# Mutating a minibinder against a PTS sugar transporter

The target is a PTS sugar transporter from Actinomycetes, or possibly one domain of it.

Target sequence: MSTADAIISGLGGAANIVEIEACITRLRTEVKDGSLVDEAALKAAGAHGVLRSGSVVQVVVGPVADTLAEDIEDLL

Starting binder: SNYGVDFEEILRILDAGAPKRSLKDAAESVAEYLYFVYGIKSDELILKIAREILRRFLERQGLLSEEKVDELVETVEKMLEYIKAQQ

Nothing here has been measured: every structure and every effect on binding is a model's prediction.

## 1. Q86I

The verdict on the Q86I mutant is greatly impaired predicted binding. In the starting design, Gln86 of binder helix 4 rests against target Leu51 and hydrogen-bonds to the backbone of target Arg52. With isoleucine, the model cannot place the binder reliably. A branched hydrocarbon side chain cannot make that bond and may fit poorly beside the strand. The starting design remains the running best.

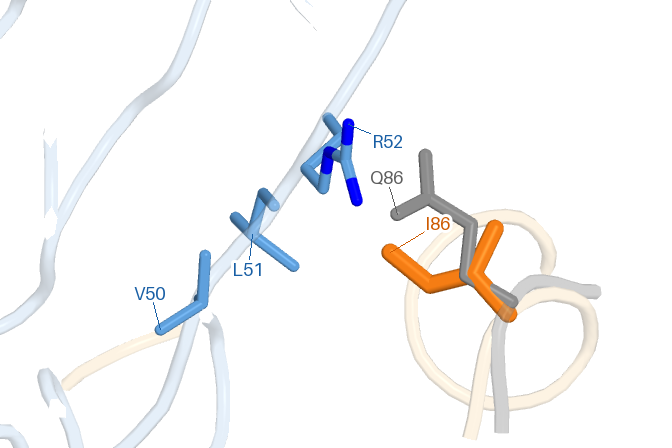
Q86I near target Val50, Leu51 and Arg52, with the old side chain gray, the new one orange and target residues blue. Only one of the repeated predictions is pictured each time, with dashes for its possible hydrogen bonds; the text follows the consensus of the predictions, so the two can differ.

## 2. A26W

In the computational screen, A26W is predicted to weaken binding. This position in binder helix 2 only grazes target Ile24, whether it holds alanine or tryptophan. Elsewhere, binder Asp25 loses its salt bridge to target Arg26, Glu32 leaves target Leu51, and Tyr82 loses its hydrogen bond to the target Arg52 backbone. The bulky ring may shift the binder without adding useful contact.

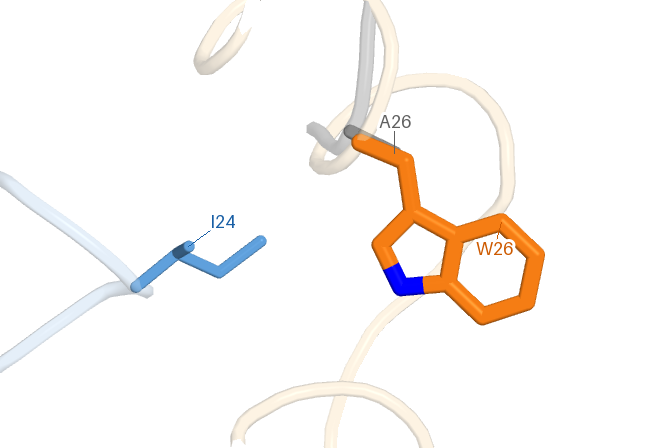
A26W beside target Ile24.

## 3. V37T

The binding outlook for V37T is likely negative. Val37, in binder helix 2, lies against target His48. Threonine keeps that contact and adds a hydrogen bond to the histidine, while binder Ile13 gains contact with target Ile24. These gains do not explain the decline, though a hydroxyl can cost more to pull out of water than its new bond repays.

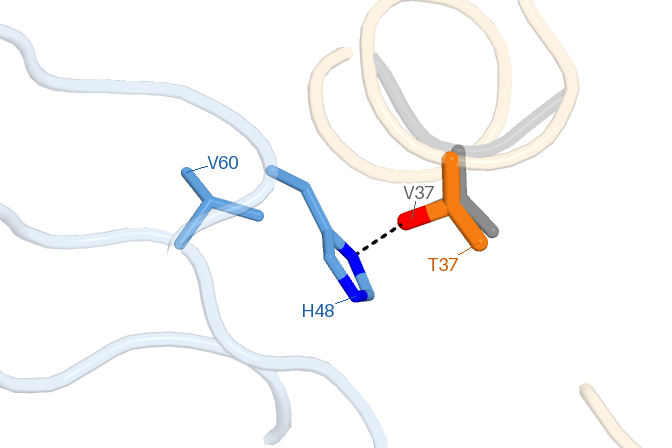
V37T with target His48 and Val60.

## 4. I13W/E32Y

With I13W/E32Y in place, the binder is expected to hold the target more loosely. In binder helix 1, Ile13 touches target Pro63, and tryptophan extends this to Ile24 and Thr25. In helix 2, Tyr32 keeps the glutamate's contacts with target Arg26, Leu51 and Val60, but trades the Arg26 salt bridge for a hydrogen bond to Gln58.

The salt bridge from binder Asp25 to target Arg26 also disappears, as does the hydrogen bond from binder Tyr82. This mutant cannot show which mutation is responsible.

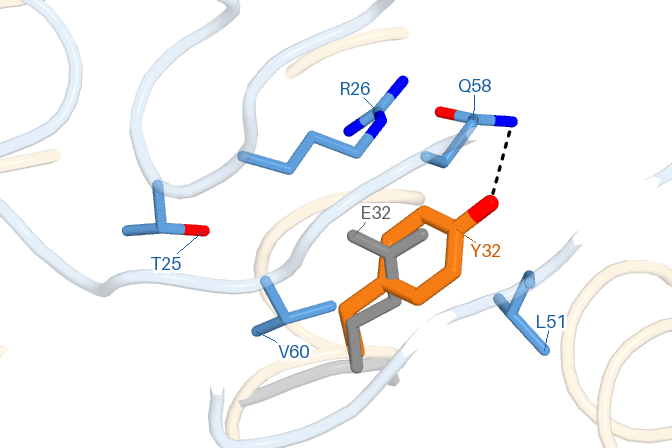
E32Y with target Thr25, Arg26, Leu51, Gln58 and Val60.

## 5. E32K

For E32K, the modelled verdict is a severely impaired binder. Binder Glu32 pairs with target Arg26 and lies against Leu51 and Val60, whereas the lysine mutant yields no dependable complex. A positive charge between an arginine and hydrophobic side chains probably faces both repulsion and poor solvation.

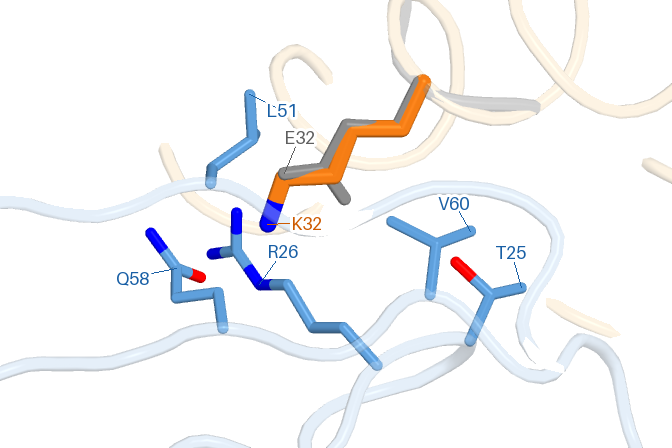
E32K laid onto the earlier design's pose, with target Thr25, Arg26, Leu51, Gln58 and Val60.

## 6. K48I

The screen predicts that K48I weakens binding. Neither lysine nor isoleucine at this position in binder helix 3 makes lasting contact with the target, so the interface offers no explanation. An indirect effect on the binder's own fold is possible.

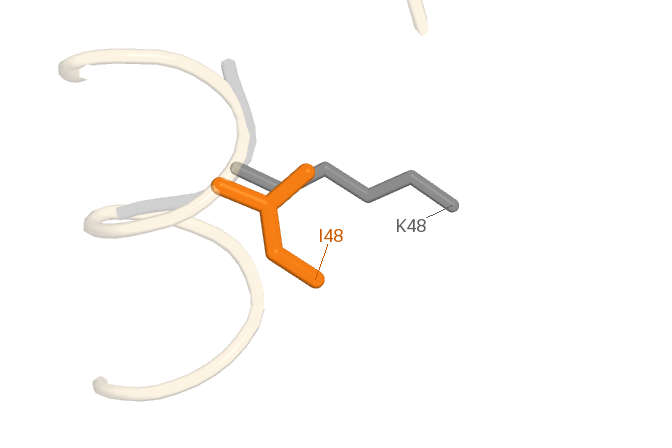
K48I, with no target residue close enough to be drawn.

## 7. F36H

For F36H, the predicted binding outlook is strongly negative. Phe36, in binder helix 2, covers a patch of target strands formed by His48, Gly49, Leu51 and Val60. With histidine, no reliable binding arrangement emerges. Glycine leaves room for a ring, and leucine and valine offer it a nonpolar surface, so the smaller, more polar imidazole is probably a poor substitute.

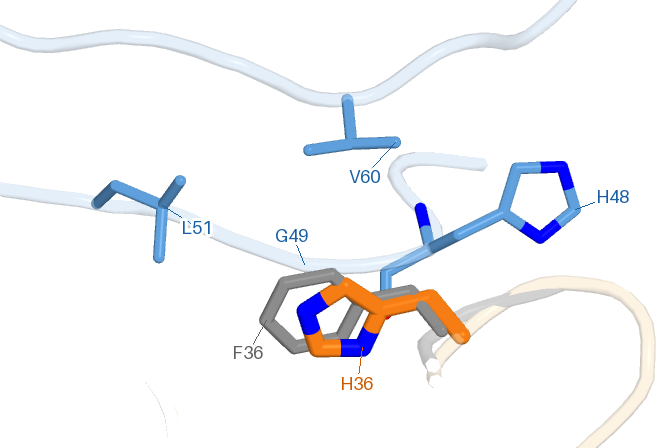
F36H with target His48, Gly49, Leu51 and Val60.

## 8. L14K

Once it carries L14K, the binder is predicted to bind far more loosely. Leu14, in binder helix 1, only brushes target Ile24, and lysine instead brushes target Asp66. Binder Arg21 moves away from target Arg28 but loses its salt bridge to Glu21 and its contact with Ile24. Binder Ile13 now reaches Ile24, and Ser29 hydrogen-bonds to the target Cys23 backbone.

So much rearrangement suggests that the leucine helps organize this end of the binder, a job that a charged side chain would do poorly.

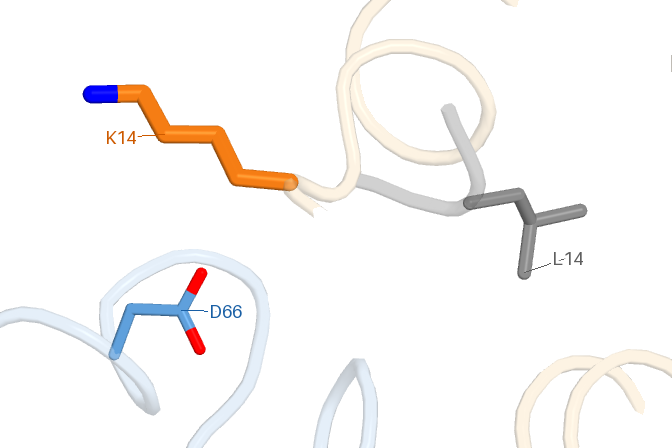
L14K near target Asp66, with the old binder laid onto the new pose.

## 9. Q86P

The Q86P mutant is judged an impaired binder in the model. Proline gives up the glutamine's contact with target Leu51 and its hydrogen bond to the Arg52 backbone. Binder Tyr82 loses its own bond to that backbone, and Glu32 separates from Leu51. Proline cannot donate a hydrogen bond and may also distort the end of helix 4.

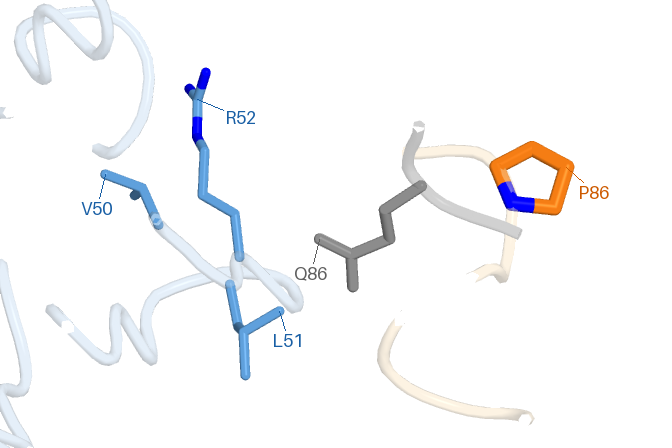
Q86P near target Val50, Leu51 and Arg52.

## 10. F36V/Q86W

In the screen, F36V/Q86W is predicted to weaken binding sharply. Valine removes the binder ring that covers target Gly49 and its neighbors, while tryptophan replaces the amide bonded to the target Arg52 backbone. The model finds no trustworthy placement for this mutant. Both positions have already proved sensitive, so either mutation or both could be responsible.

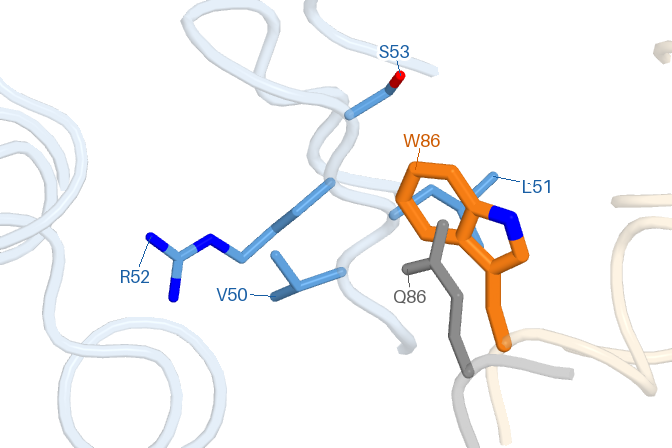
Q86W with target Val50, Leu51, Arg52 and Ser53.

## 11. E32L

The computed binding outlook for E32L is strongly positive. Binder Leu32 keeps the glutamate's packing against target Arg26 and Val60, while giving up the salt bridge and the Leu51 contact. Binder Tyr82 also loses its hydrogen bond to the target Arg52 backbone.

A list of contacts would therefore suggest a loss. A plausible explanation is that this site is partly buried, so leucine fits against the valine and the arginine's hydrocarbon stem without the cost of burying a charge. Binder Asp25 and Glu28 still pair with Arg26. This mutant becomes the running best.

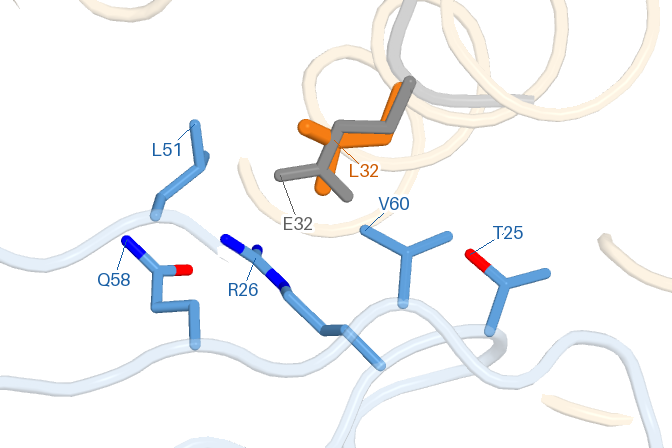
E32L with target Thr25, Arg26, Leu51, Gln58 and Val60.

## 12. A26S/Q86N

With A26S/Q86N added, the binder is expected to bind more tightly. Binder Ser26 skims target Ile24 just as alanine does. At binder position 86, the shorter asparagine touches target Ser53, whereas glutamine in the running best touches Leu51. Keeping a small residue at 26 and an amide at 86 may suit both sites, but neither mutation can be credited separately. Both join E32L in the running best.

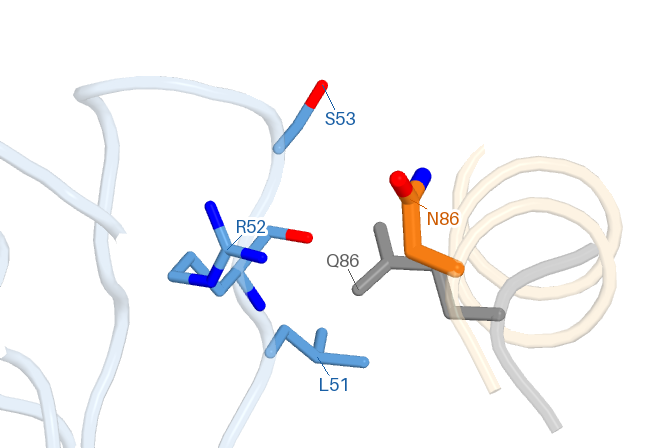
Q86N with target Leu51, Arg52 and Ser53.

## 13. S29N

The predicted verdict for S29N is an improved binder. Ser29, in binder helix 2, sits against target Ile24. Asparagine preserves this contact and adds hydrogen bonds to the backbones of target Cys23 and Thr25, as well as to the Thr25 side chain. Its longer reach and its ability to both donate and accept hydrogen bonds appear well matched to this loop. S29N is carried into the running best.

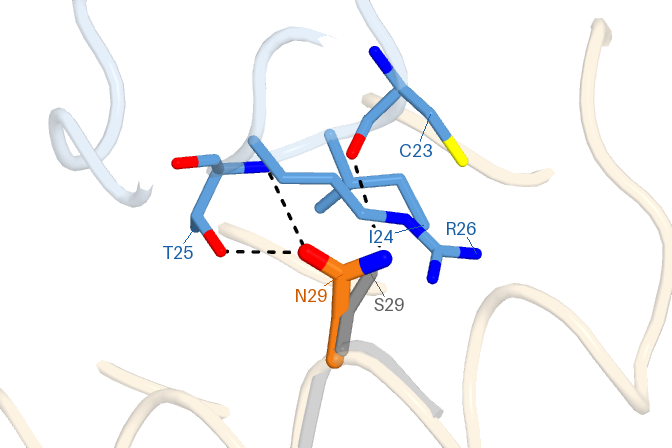
S29N with target Cys23, Ile24, Thr25 and Arg26.

## 14. E28L/L32K

The screen predicts much weaker binding for E28L/L32K. In binder helix 2, Glu28 forms a salt bridge with target Arg26, and Leu32 lies against Arg26 and Val60. The mutant removes an acid and places a positive charge beside that arginine, and the model cannot settle on a complex. Lysine at 32 is damaging alone in mutant 5, so this result says little about Leu28.

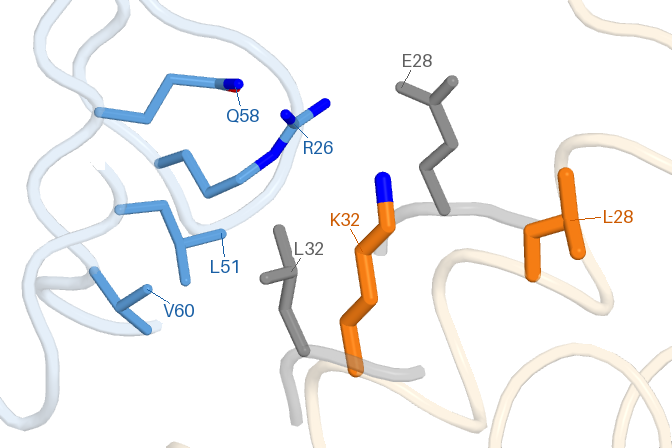
E28L/L32K with target Arg26, Leu51, Gln58 and Val60.

## 15. I13W

The binding outlook for I13W is likely neutral. Binder Trp13 again extends the isoleucine's contact with target Pro63 to Ile24 and Thr25, but binder Leu32 loses contact with target Arg26. The changes may offset each other, and the mutation is not kept. This hints that Tyr32 causes the decline in mutant 4, although the surrounding sequence now differs.

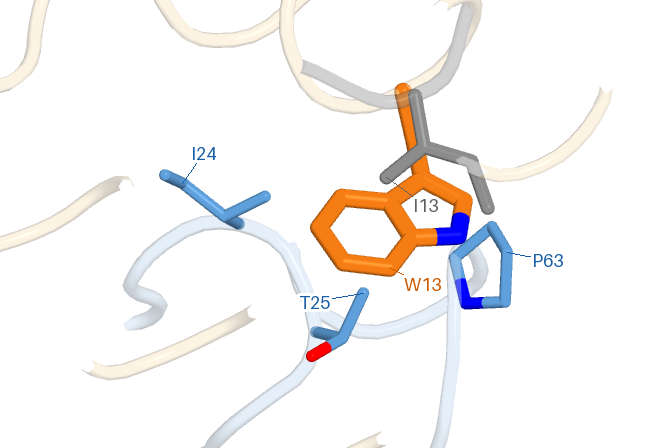
I13W with target Ile24, Thr25 and Pro63.

## 16. V37F

With V37F in place, the binder is predicted to bind about as before. Binder Phe37 leans on target His48, as valine does, and finds no new partner. Meanwhile, binder Glu28 and Leu32 stop packing against target Arg26. The site seems to tolerate a larger nonpolar group without rewarding it, and valine stays.

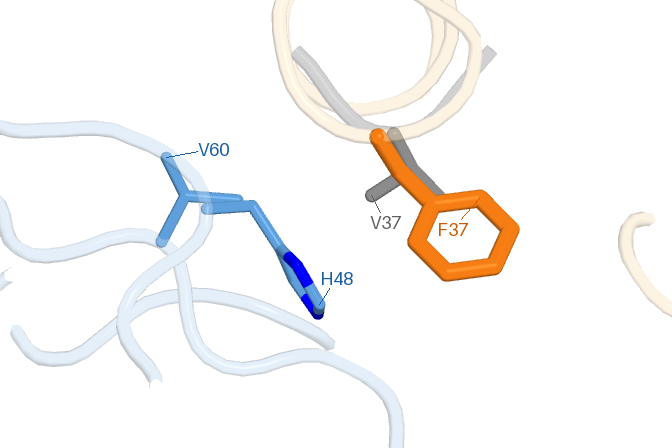
V37F with target His48 and Val60.

## 17. R21Q

The model rates R21Q an essentially equivalent binder. Arg21, in a binder loop, forms a salt bridge with target Glu21 and a hydrogen bond to the Ala22 backbone, but also lies near the positive target Arg28. Glutamine retains only the contacts with target Cys23 and Ile24. Losing attraction and repulsion together may roughly balance out. The running best keeps arginine.

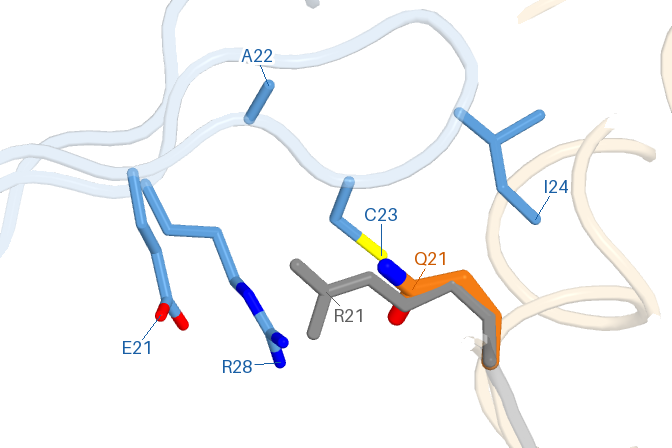
R21Q with target Glu21, Ala22, Cys23, Ile24 and Arg28.

## 18. D25W

In the screen, D25W is predicted to weaken binding greatly. Asp25, in binder helix 2, touches target Cys23 and forms salt bridges with target Arg26 and Arg28. Tryptophan lies against target Glu21 and Cys23 but pairs with neither arginine. Binder Arg21 switches its salt bridge from target Glu21 to Asp66 and leaves Arg28, while binder Glu28 stops packing against Arg26. Both the missing charge and the added bulk probably contribute.

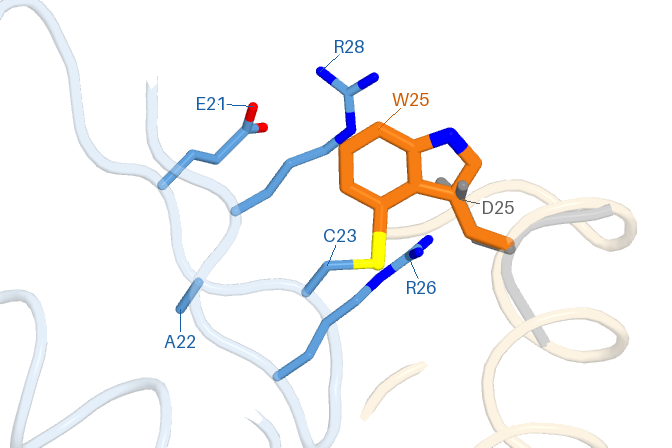
D25W with target Glu21, Ala22, Cys23, Arg26 and Arg28.

## The best design

The overall best is mutant 13, which carries A26S/S29N/E32L/Q86N. It is predicted to bind far better than the starting design, and its interface is modelled with confidence.

Final binder: SNYGVDFEEILRILDAGAPKRSLKDSAENVALYLYFVYGIKSDELILKIAREILRRFLERQGLLSEEKVDELVETVEKMLEYIKANQ

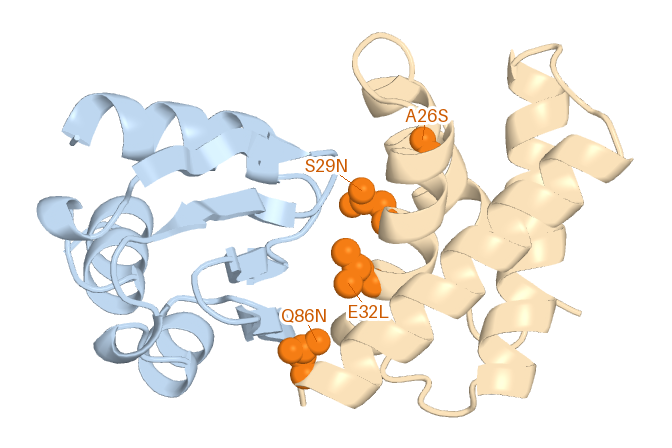
The whole final complex, with the target pale blue, the binder pale orange and the side chains that differ from the start as orange spheres.

## What this target wants from a binder

The predictions favor an interface carried mainly by binder helix 2, with a polar region and a hydrophobic one. In the polar region, they favor a small acid at 25, facing target Arg26 and Arg28, and asparagine at 29, bonding to target Cys23 and Thr25. Binder Glu28 also pairs with Arg26, though it is never changed alone.

In the hydrophobic region, the predictions favor leucine at 32, against target Arg26 and Val60, and phenylalanine at 36, over target Gly49, Leu51 and Val60. Position 37, beside target His48, does better with a nonpolar side chain than with threonine.

Around these, binder Ile13 touches target Pro63, Tyr33 touches Thr25, and Tyr82 and Ile83 cover Leu51. Tryptophan at 13 and glutamine at 21 are tolerated. The predictions favor a small residue at 26 and an amide at 86, although Asn86 makes no steady contact in the final model.

The modelled outcomes argue against lysine at 14 or 32, tryptophan at 25 or 26, histidine at 36, isoleucine or proline at 86, and isoleucine at 48. Extra contacts alone do not ensure a predicted gain: the favored side chains match the size, charge and polarity of the surface they face.